User: My target is an Hpt domain-containing protein from Brevundimonas: MSGIPEALRARFVERCRADLETLEGRPDQGVLHRLAHGLSGAGGTFGHPEISGAAGRIDDVLADGGEPEPGDLDALADALRAVIRSAG

My starting binder is a nanobody: QVQLQESGGGLVQAGGSLRLSCAASGNILPYLTVGWYRQAPGKEREFVASITRGGSTNYADSVKGRFTISRDNAKNTVYLQMNSLKPEDTAVYYCAVSLYDRADDEDEIDYWGQGTQVTVSS

Predicted starting complex, target first:
Amino acid sequence: MSGIPEALRARFVERCRADLETLEGRPDQGVLHRLAHGLSGAGGTFGHPEISGAAGRIDDVLADGGEPEPGDLDALADALRAVIRSAG
Amino acid sequence: QVQLQESGGGLVQAGGSLRLSCAASGNILPYLTVGWYRQAPGKEREFVASITRGGSTNYADSVKGRFTISRDNAKNTVYLQMNSLKPEDTAVYYCAVSLYDRADDEDEIDYWGQGTQVTVSS
């Protein structure tokens, strides 16, 4: 947590708001895969393992050519909402 | 404030080499995927190279084998080594960063540098 500039943390929250909107718009699998891949890496970097966990599971399934579990999609959305709430 | 500054541009003869540097305000580059883009007069800005937080690299086909991207996290700096330069490489080169591992997609860029001119004479 310490060492990451506040501007980067704030930008990450802005990206989470945009990503939640995308996720709630029922994206195609290509868009979903890009979203999950980005969040899988960035969540952990910015101190949100719940985001990385759910996004990573979705990313892994899509990389294998499978279909993500609805529960993982819900978990990702909930994790994004939590980040947005705690910032606001 | 996040600020990116490119340096190392200039005039060079075809076949020559230049090394561009990208430095950032604060110690931010280790947390980011970094890319280089370029824009020639009258053309759209195009992807050149990127390096992820973990060190994985990606290159545009037009520069593979001639350009090398690298990072030195201790110096908070990213480099673009450009060898075997051609007149077609003439452009303004921009440092670009992404919070995600998608610096090869212009739409995923979070911050841009101001640009540095590279001119390759025949």
């Amino acid at each position: 947590m310490s060492g990451i500039p506040e501007a980067l943390r704030a930008r990450f929250v802005e990206r989470c708001r945009a990503d939640l909107e995308t996720l709630e718009g029922r994206p195609d699998q290509g868009v979903l895969h890009r979203l999950a891949h980005g969040l899988s890496g960035a969540g952990g970097t910015f101190g949100h393992p719940e985001i990385s966990g759910a996004a990573g599971r979705i990313d892994d399934v899509l990389a294998d050519g499978g279909e993500p579990e609805p529960g993982d999609l819900d978990a990702l959305a909930d994790a994004l909402r939590a980040v947005i709430r705690s910032a606001g | 404030q996040v600020q990116l500054q490119e340096s190392g541009g200039g005039l060079v003869q075809a076949g020559g080499s230049l090394r561009l540097s990208c430095a950032a305000s604060g110690n931010i580059l280790p947390y980011l995927t970094v890319g280089w883009y370029r824009q020639a007069p009258g053309k759209e800005r195009e992807f050149v190279a990127s390096i992820t937080r973990g060190g994985s690299t990606n290159y545009a086909d037009s520069v593979k084998g001639r350009f090398t991207i690298s990072r030195d996290n201790a110096k908070n700096t990213v480099y673009l080594q450009m060898n075997s330069l051609k007149p077609e490489d003439t452009a303004v080169y921009y440092c670009a960063v992404s919070l995600y591992d998608r610096a090869d997609d212009e739409d995923e860029i979070d911050y841009w540098g101001q640009g540095t001119q590279v001119t390759v004479s025949s």

How does it sit on the target?

Model: All structures and binding outcomes here are computed, not measured in a lab. Numbering runs sequentially along each chain.

In CDR1, Ile28, Tyr31 and Leu32 gather around target Leu8. In CDR3, Leu99 and Tyr100 lie against the target's helices, Glu108 and Asp110 pair with its arginines, and Arg102 sits near the like charge of target Arg34.

User: Would the D110E mutant bind weaker than the start, or stronger?

Model: Weaker, the prediction says. Glu110 preserves the salt bridges to target Arg11 and Arg15 but stops packing against Arg11, while binder Leu99 and Tyr100 lose target Phe12. The extra length may unsettle CDR3. The start remains the working design.

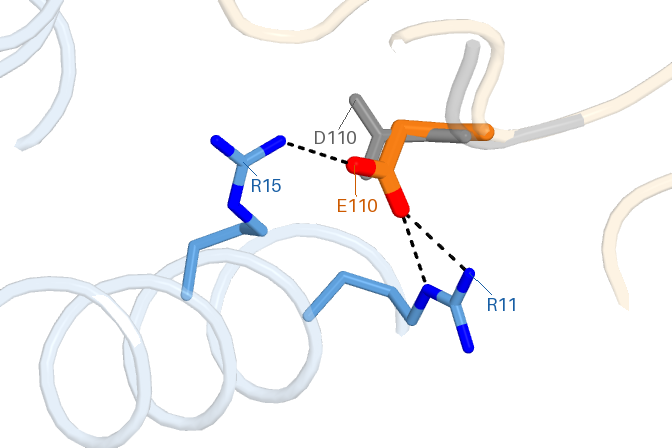
D110E beside target Arg11 and Arg15, with the old side chain gray, the new one orange and target residues blue. In every panel, a dashed line is a polar contact in that particular model; the discussion ignores those that don't recur across predictions.

User: Would it bind better or worse after Y31W with R102Y?

Model: Better, as modelled, so this becomes the working design. Trp31 keeps target Gly3, Ile4 and Leu8, trading Thr45 for Pro5. Tyr102 rests against target Arg34 and His37, and binder Glu108 gains a salt bridge to that arginine. A broader ring and relief from repulsion could each help, but neither replacement is isolated.

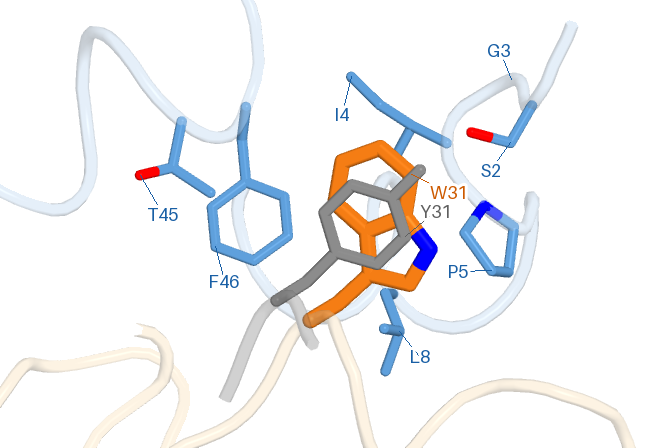
Y31W with target Gly3, Ile4, Pro5, Leu8 and Thr45.

User: I'm deciding whether to order R53F with E108D. Does it bind better or worse?

Model: Worse; predicted binding drops. In CDR2, Arg53 leans on target Thr45, whereas Phe53 finds no lasting partner. The shorter Asp108 still pairs with target Arg34 but loses the packing there and a backbone hydrogen bond to target Arg15. Either replacement could be responsible.

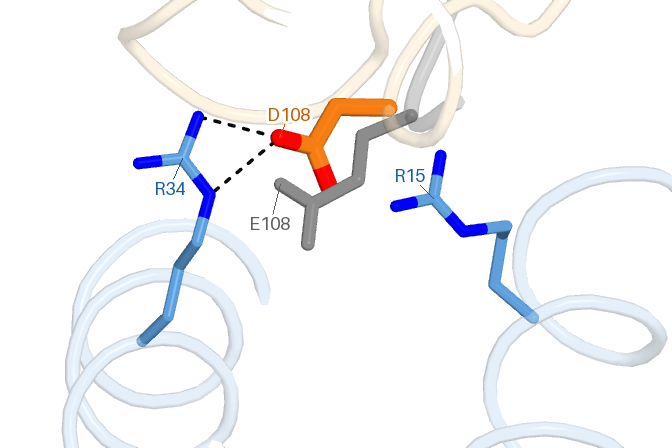
E108D with target Arg15 and Arg34.

User: Does Y100D retain less affinity than the working design?

Model: Yes, it is predicted to retain far less. Tyr100 lies across target Arg15, Gly38 and Ala42 and hydrogen-bonds to Asp19. Aspartate keeps Gly38 and forms a salt bridge with Arg15, apparently a poor substitute for the ring's reach and hydroxyl.

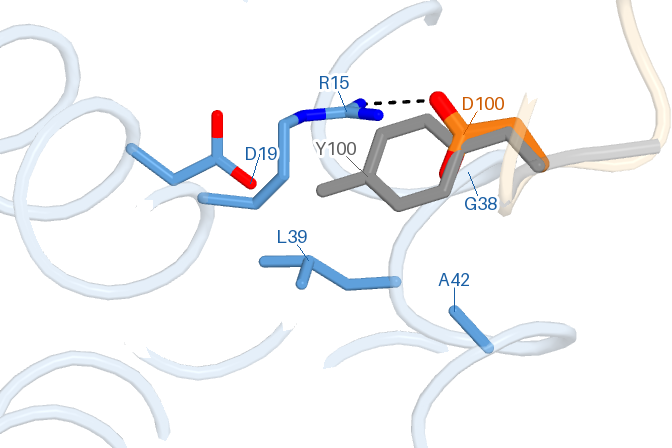
Y100D with target Arg15, Asp19, Gly38 and Ala42.

User: Good or bad for binding: D105E?

Model: Neither, by the prediction, so Asp105 stays. Its salt bridge from CDR3 to target Arg34 gives way to a glancing contact, suggesting that this pairing matters little here.

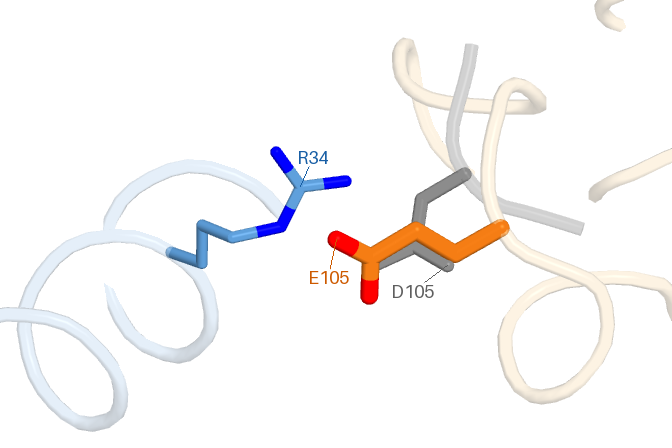
D105E with target Arg34.

User: Does E108Y weaken or strengthen the association?

Model: It strengthens the computed association and joins the working design. Tyr108 still rests on target Arg34, although the salt bridge goes, as does the backbone hydrogen bond to target Arg15. An aromatic face can suit arginine's flat charged group, which may outweigh those losses.

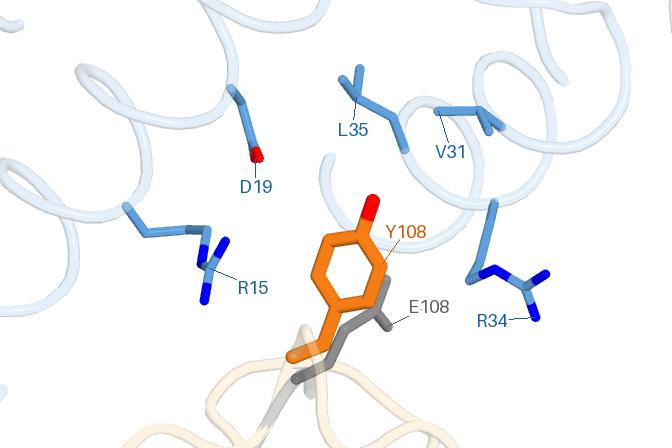
E108Y with target Arg15, Asp19, Arg34 and Leu35.

User: Would the L99F mutant bind weaker or stronger?

Model: Much weaker, as predicted. Leu99 nestles against target Arg11, Phe12 and Phe46, and phenylalanine adds Leu8 and Arg15. However, binder Trp31, Tyr100 and Tyr102 lose target Thr45, Ala42 and Gly38, respectively. The larger ring may wedge its neighbours away.

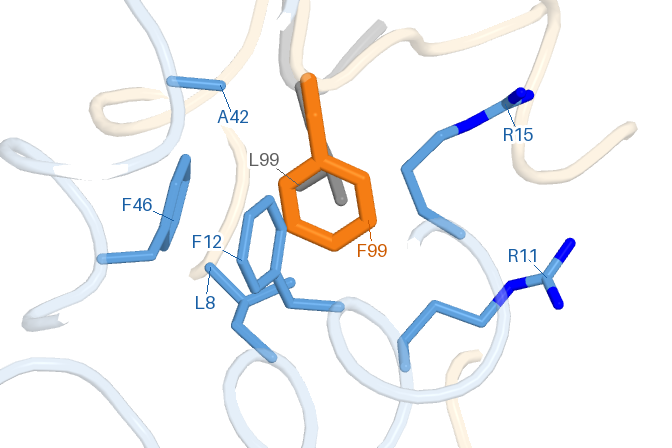
L99F with target Leu8, Arg11, Phe12, Arg15 and Phe46.

User: Would binding be better or worse after D110A?

Model: Better, the prediction suggests, and the working design takes it on. Ala110 still touches target Arg11 but gives up the salt bridges to Arg11 and Arg15. Elsewhere, binder Arg53 and Asp101 gain hydrogen bonds to target Thr45 and His37, respectively, and binder Asp104 pairs with target Arg34. A small side chain may let the loops settle more favorably.

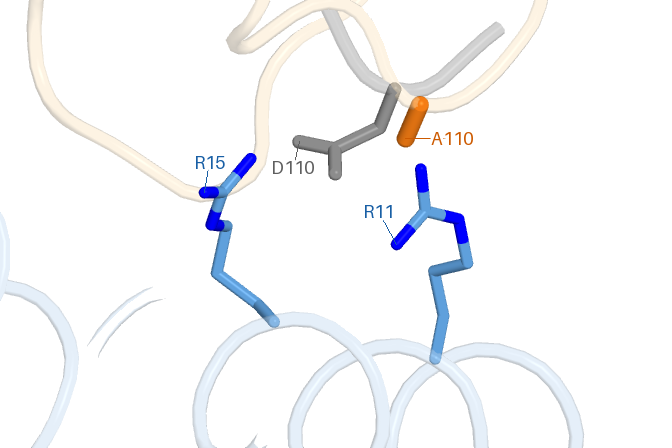
D110A with target Arg11 and Arg15.

User: I'm considering ordering I28D with D101A. Better or worse?

Model: Worse; expected binding drops sharply. Ile28 covers target Pro5 and Leu8, which Asp28 only grazes, and Ala101 loses the hydrogen bond to target His37. Charge beside a nonpolar patch is plausibly costly, but the effects cannot be separated.

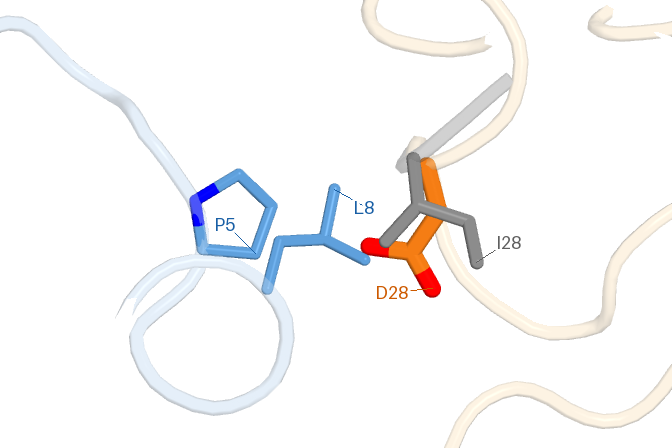
I28D with target Pro5 and Leu8.

User: Does W31Q retain less affinity?

Model: Yes, far less, as modelled. Trp31 spreads over target Gly3, Ile4, Pro5, Leu8 and Thr45, while glutamine keeps only Ile4. Binder Ile28 also loses target Leu8. This largely nonpolar patch seems to need a broad ring more than a flexible amide.

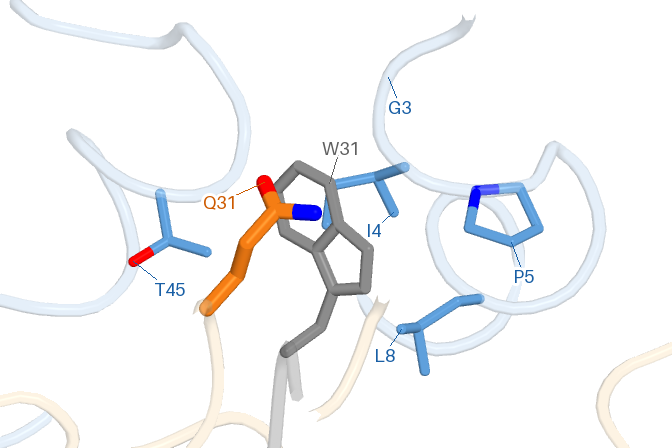
W31Q with target Gly3, Ile4, Pro5, Leu8 and Thr45.

User: Good or bad for binding: L99I with Y102W?

Model: Very bad, by the prediction. Ile99 keeps target Phe12 and Phe46 but exchanges Arg11 for Arg15. Trp102 stays against target Arg34 and Gly38, losing His37 and tyrosine's hydrogen bond to the Arg34 backbone. Altered branching, a bulkier ring without a hydroxyl, or both may spoil the fit.

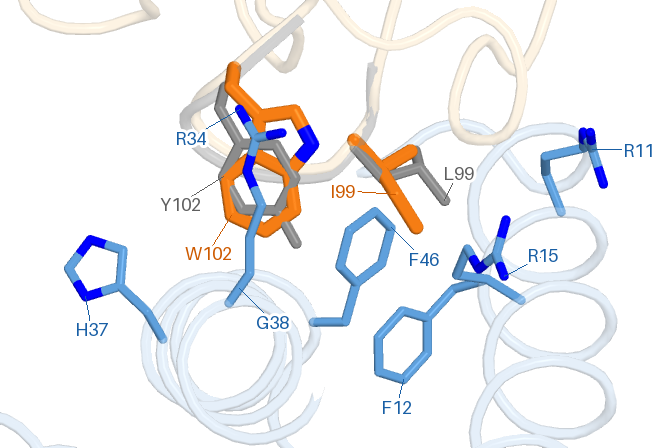
L99I and Y102W with target Arg11, Phe12, Arg15, Arg34, His37, Gly38 and Phe46.

User: Does Y108D weaken or strengthen the association?

Model: It greatly weakens the modelled association. In the working design, Tyr108 now lies against target Arg15; aspartate instead pairs with target Arg34, and binder Tyr100 loses target Leu39. As with E108Y, a ring seems more useful here than a complementary charge.

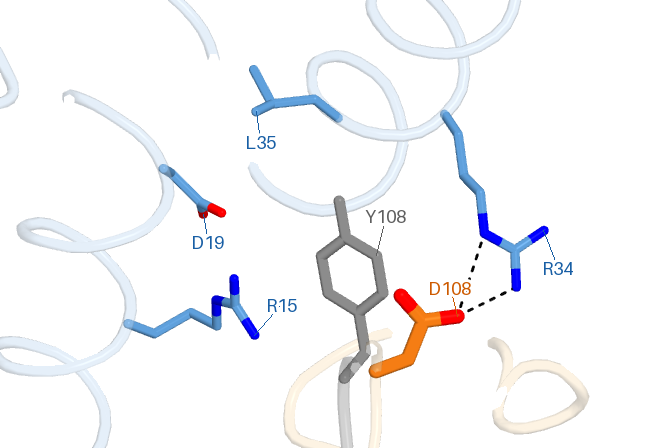
Y108D with target Arg15, Asp19, Arg34 and Leu35.

User: Would the Y102S mutant bind weaker or stronger?

Model: Much weaker is the prediction. Tyr102 spans target Arg34, His37 and Gly38, while serine appears too short to hold any of them. Binder Asp101 and Asp104 also lose their links to target His37 and Arg34, so the ring may brace this stretch of CDR3.

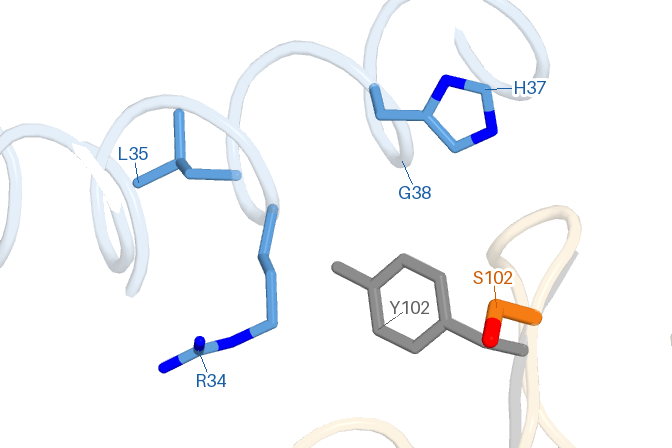
Y102S with target Arg34, His37 and Gly38.

User: Would it bind better or worse after Y102Q?

Model: Far worse, as computed. Gln102 retains the hydrogen bond to the target's Arg34 backbone and touches His37, but no longer packs against Arg34 or Gly38. Binder Asp101 and Asp104 again lose their partners. Hydrogen bonding without the ring seems insufficient.

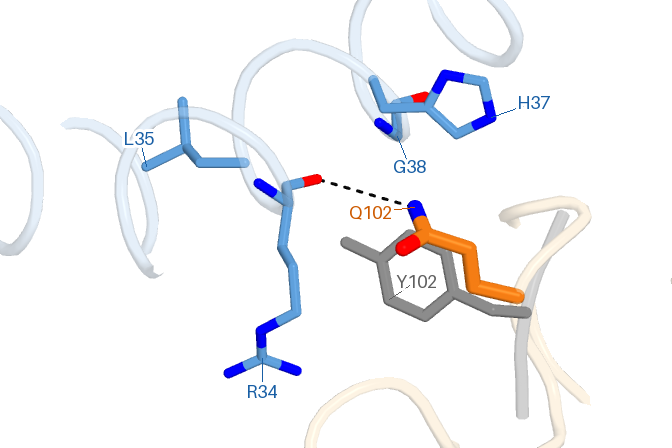
Y102Q with target Arg34, His37 and Gly38.

User: Before I order D105P with A110D, does it bind better or worse?

Model: Worse; predicted binding falls steeply. Pro105 loses the salt bridge to target Arg34, while Asp110 restores those to target Arg11 and Arg15. The links that binder Asp101 and Asp104 gained with Ala110 disappear. This fits the preference for alanine, though proline may also constrain the loop.

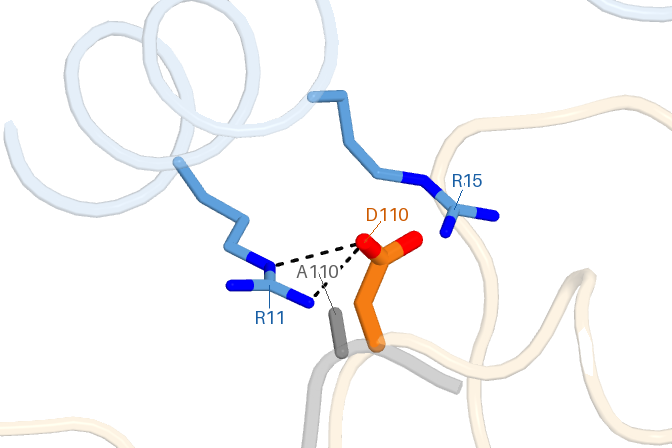
A110D with target Arg11 and Arg15.

User: Does A110W retain less affinity than the working design?

Model: Yes, it is expected to retain far less. Alanine and tryptophan both touch target Arg11, so the contacts don't explain the drop. Crowding is possible, given that larger residues here consistently fare worse.

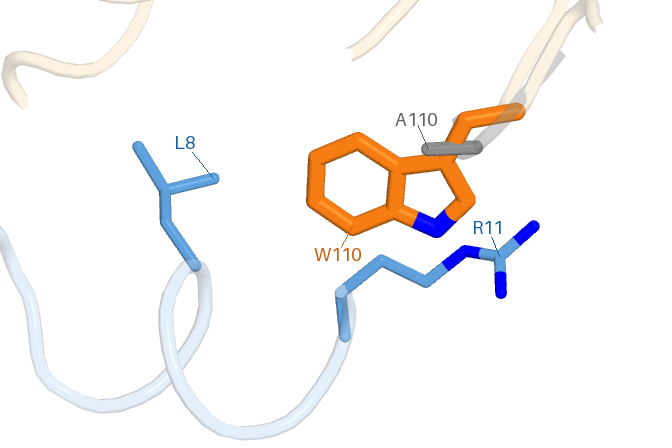
A110W with target Leu8 and Arg11.

User: Which design is best overall?

Model: The working design carrying Y31W, R102Y, E108Y and D110A, which is predicted to bind far better than the start through a confidently modelled interface: QVQLQESGGGLVQAGGSLRLSCAASGNILPWLTVGWYRQAPGKEREFVASITRGGSTNYADSVKGRFTISRDNAKNTVYLQMNSLKPEDTAVYYCAVSLYDYADDEDYIAYWGQGTQVTVSS

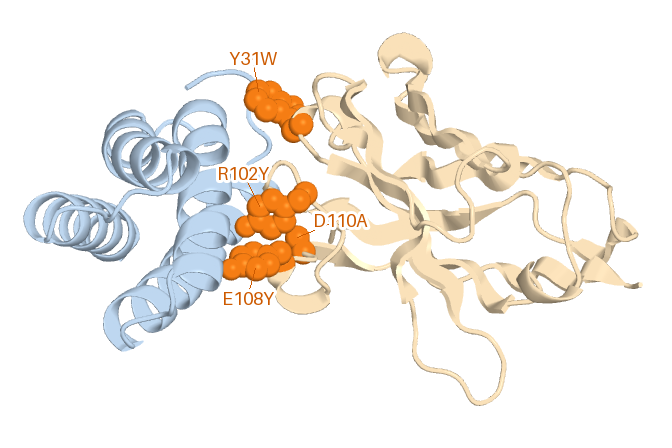
The final complex, with the target pale blue, the binder pale orange and side chains that differ from the start as orange spheres.

User: What does this target want from a binder?

Model: The predictions favor nonpolar cover around target Pro5 and Leu8, supplied by binder Ile28 and the broad ring of Trp31. In CDR3, they favor a medium-sized Leu99 against target Phe12 and Phe46, tyrosines that both pack and hydrogen-bond at 100 and 102, another tyrosine at 108, and a small alanine at 110. Binder Arg53, Asp101 and Asp104 add polar links, though their individual worth is unresolved.

They disfavor extra bulk at 99 or 110 and exchanging the rings at 31, 100, 102 or 108 for smaller polar side chains. Despite the target's arginines, acidic residues at 100, 108 and 110 are predicted to fare worse even when they form salt bridges.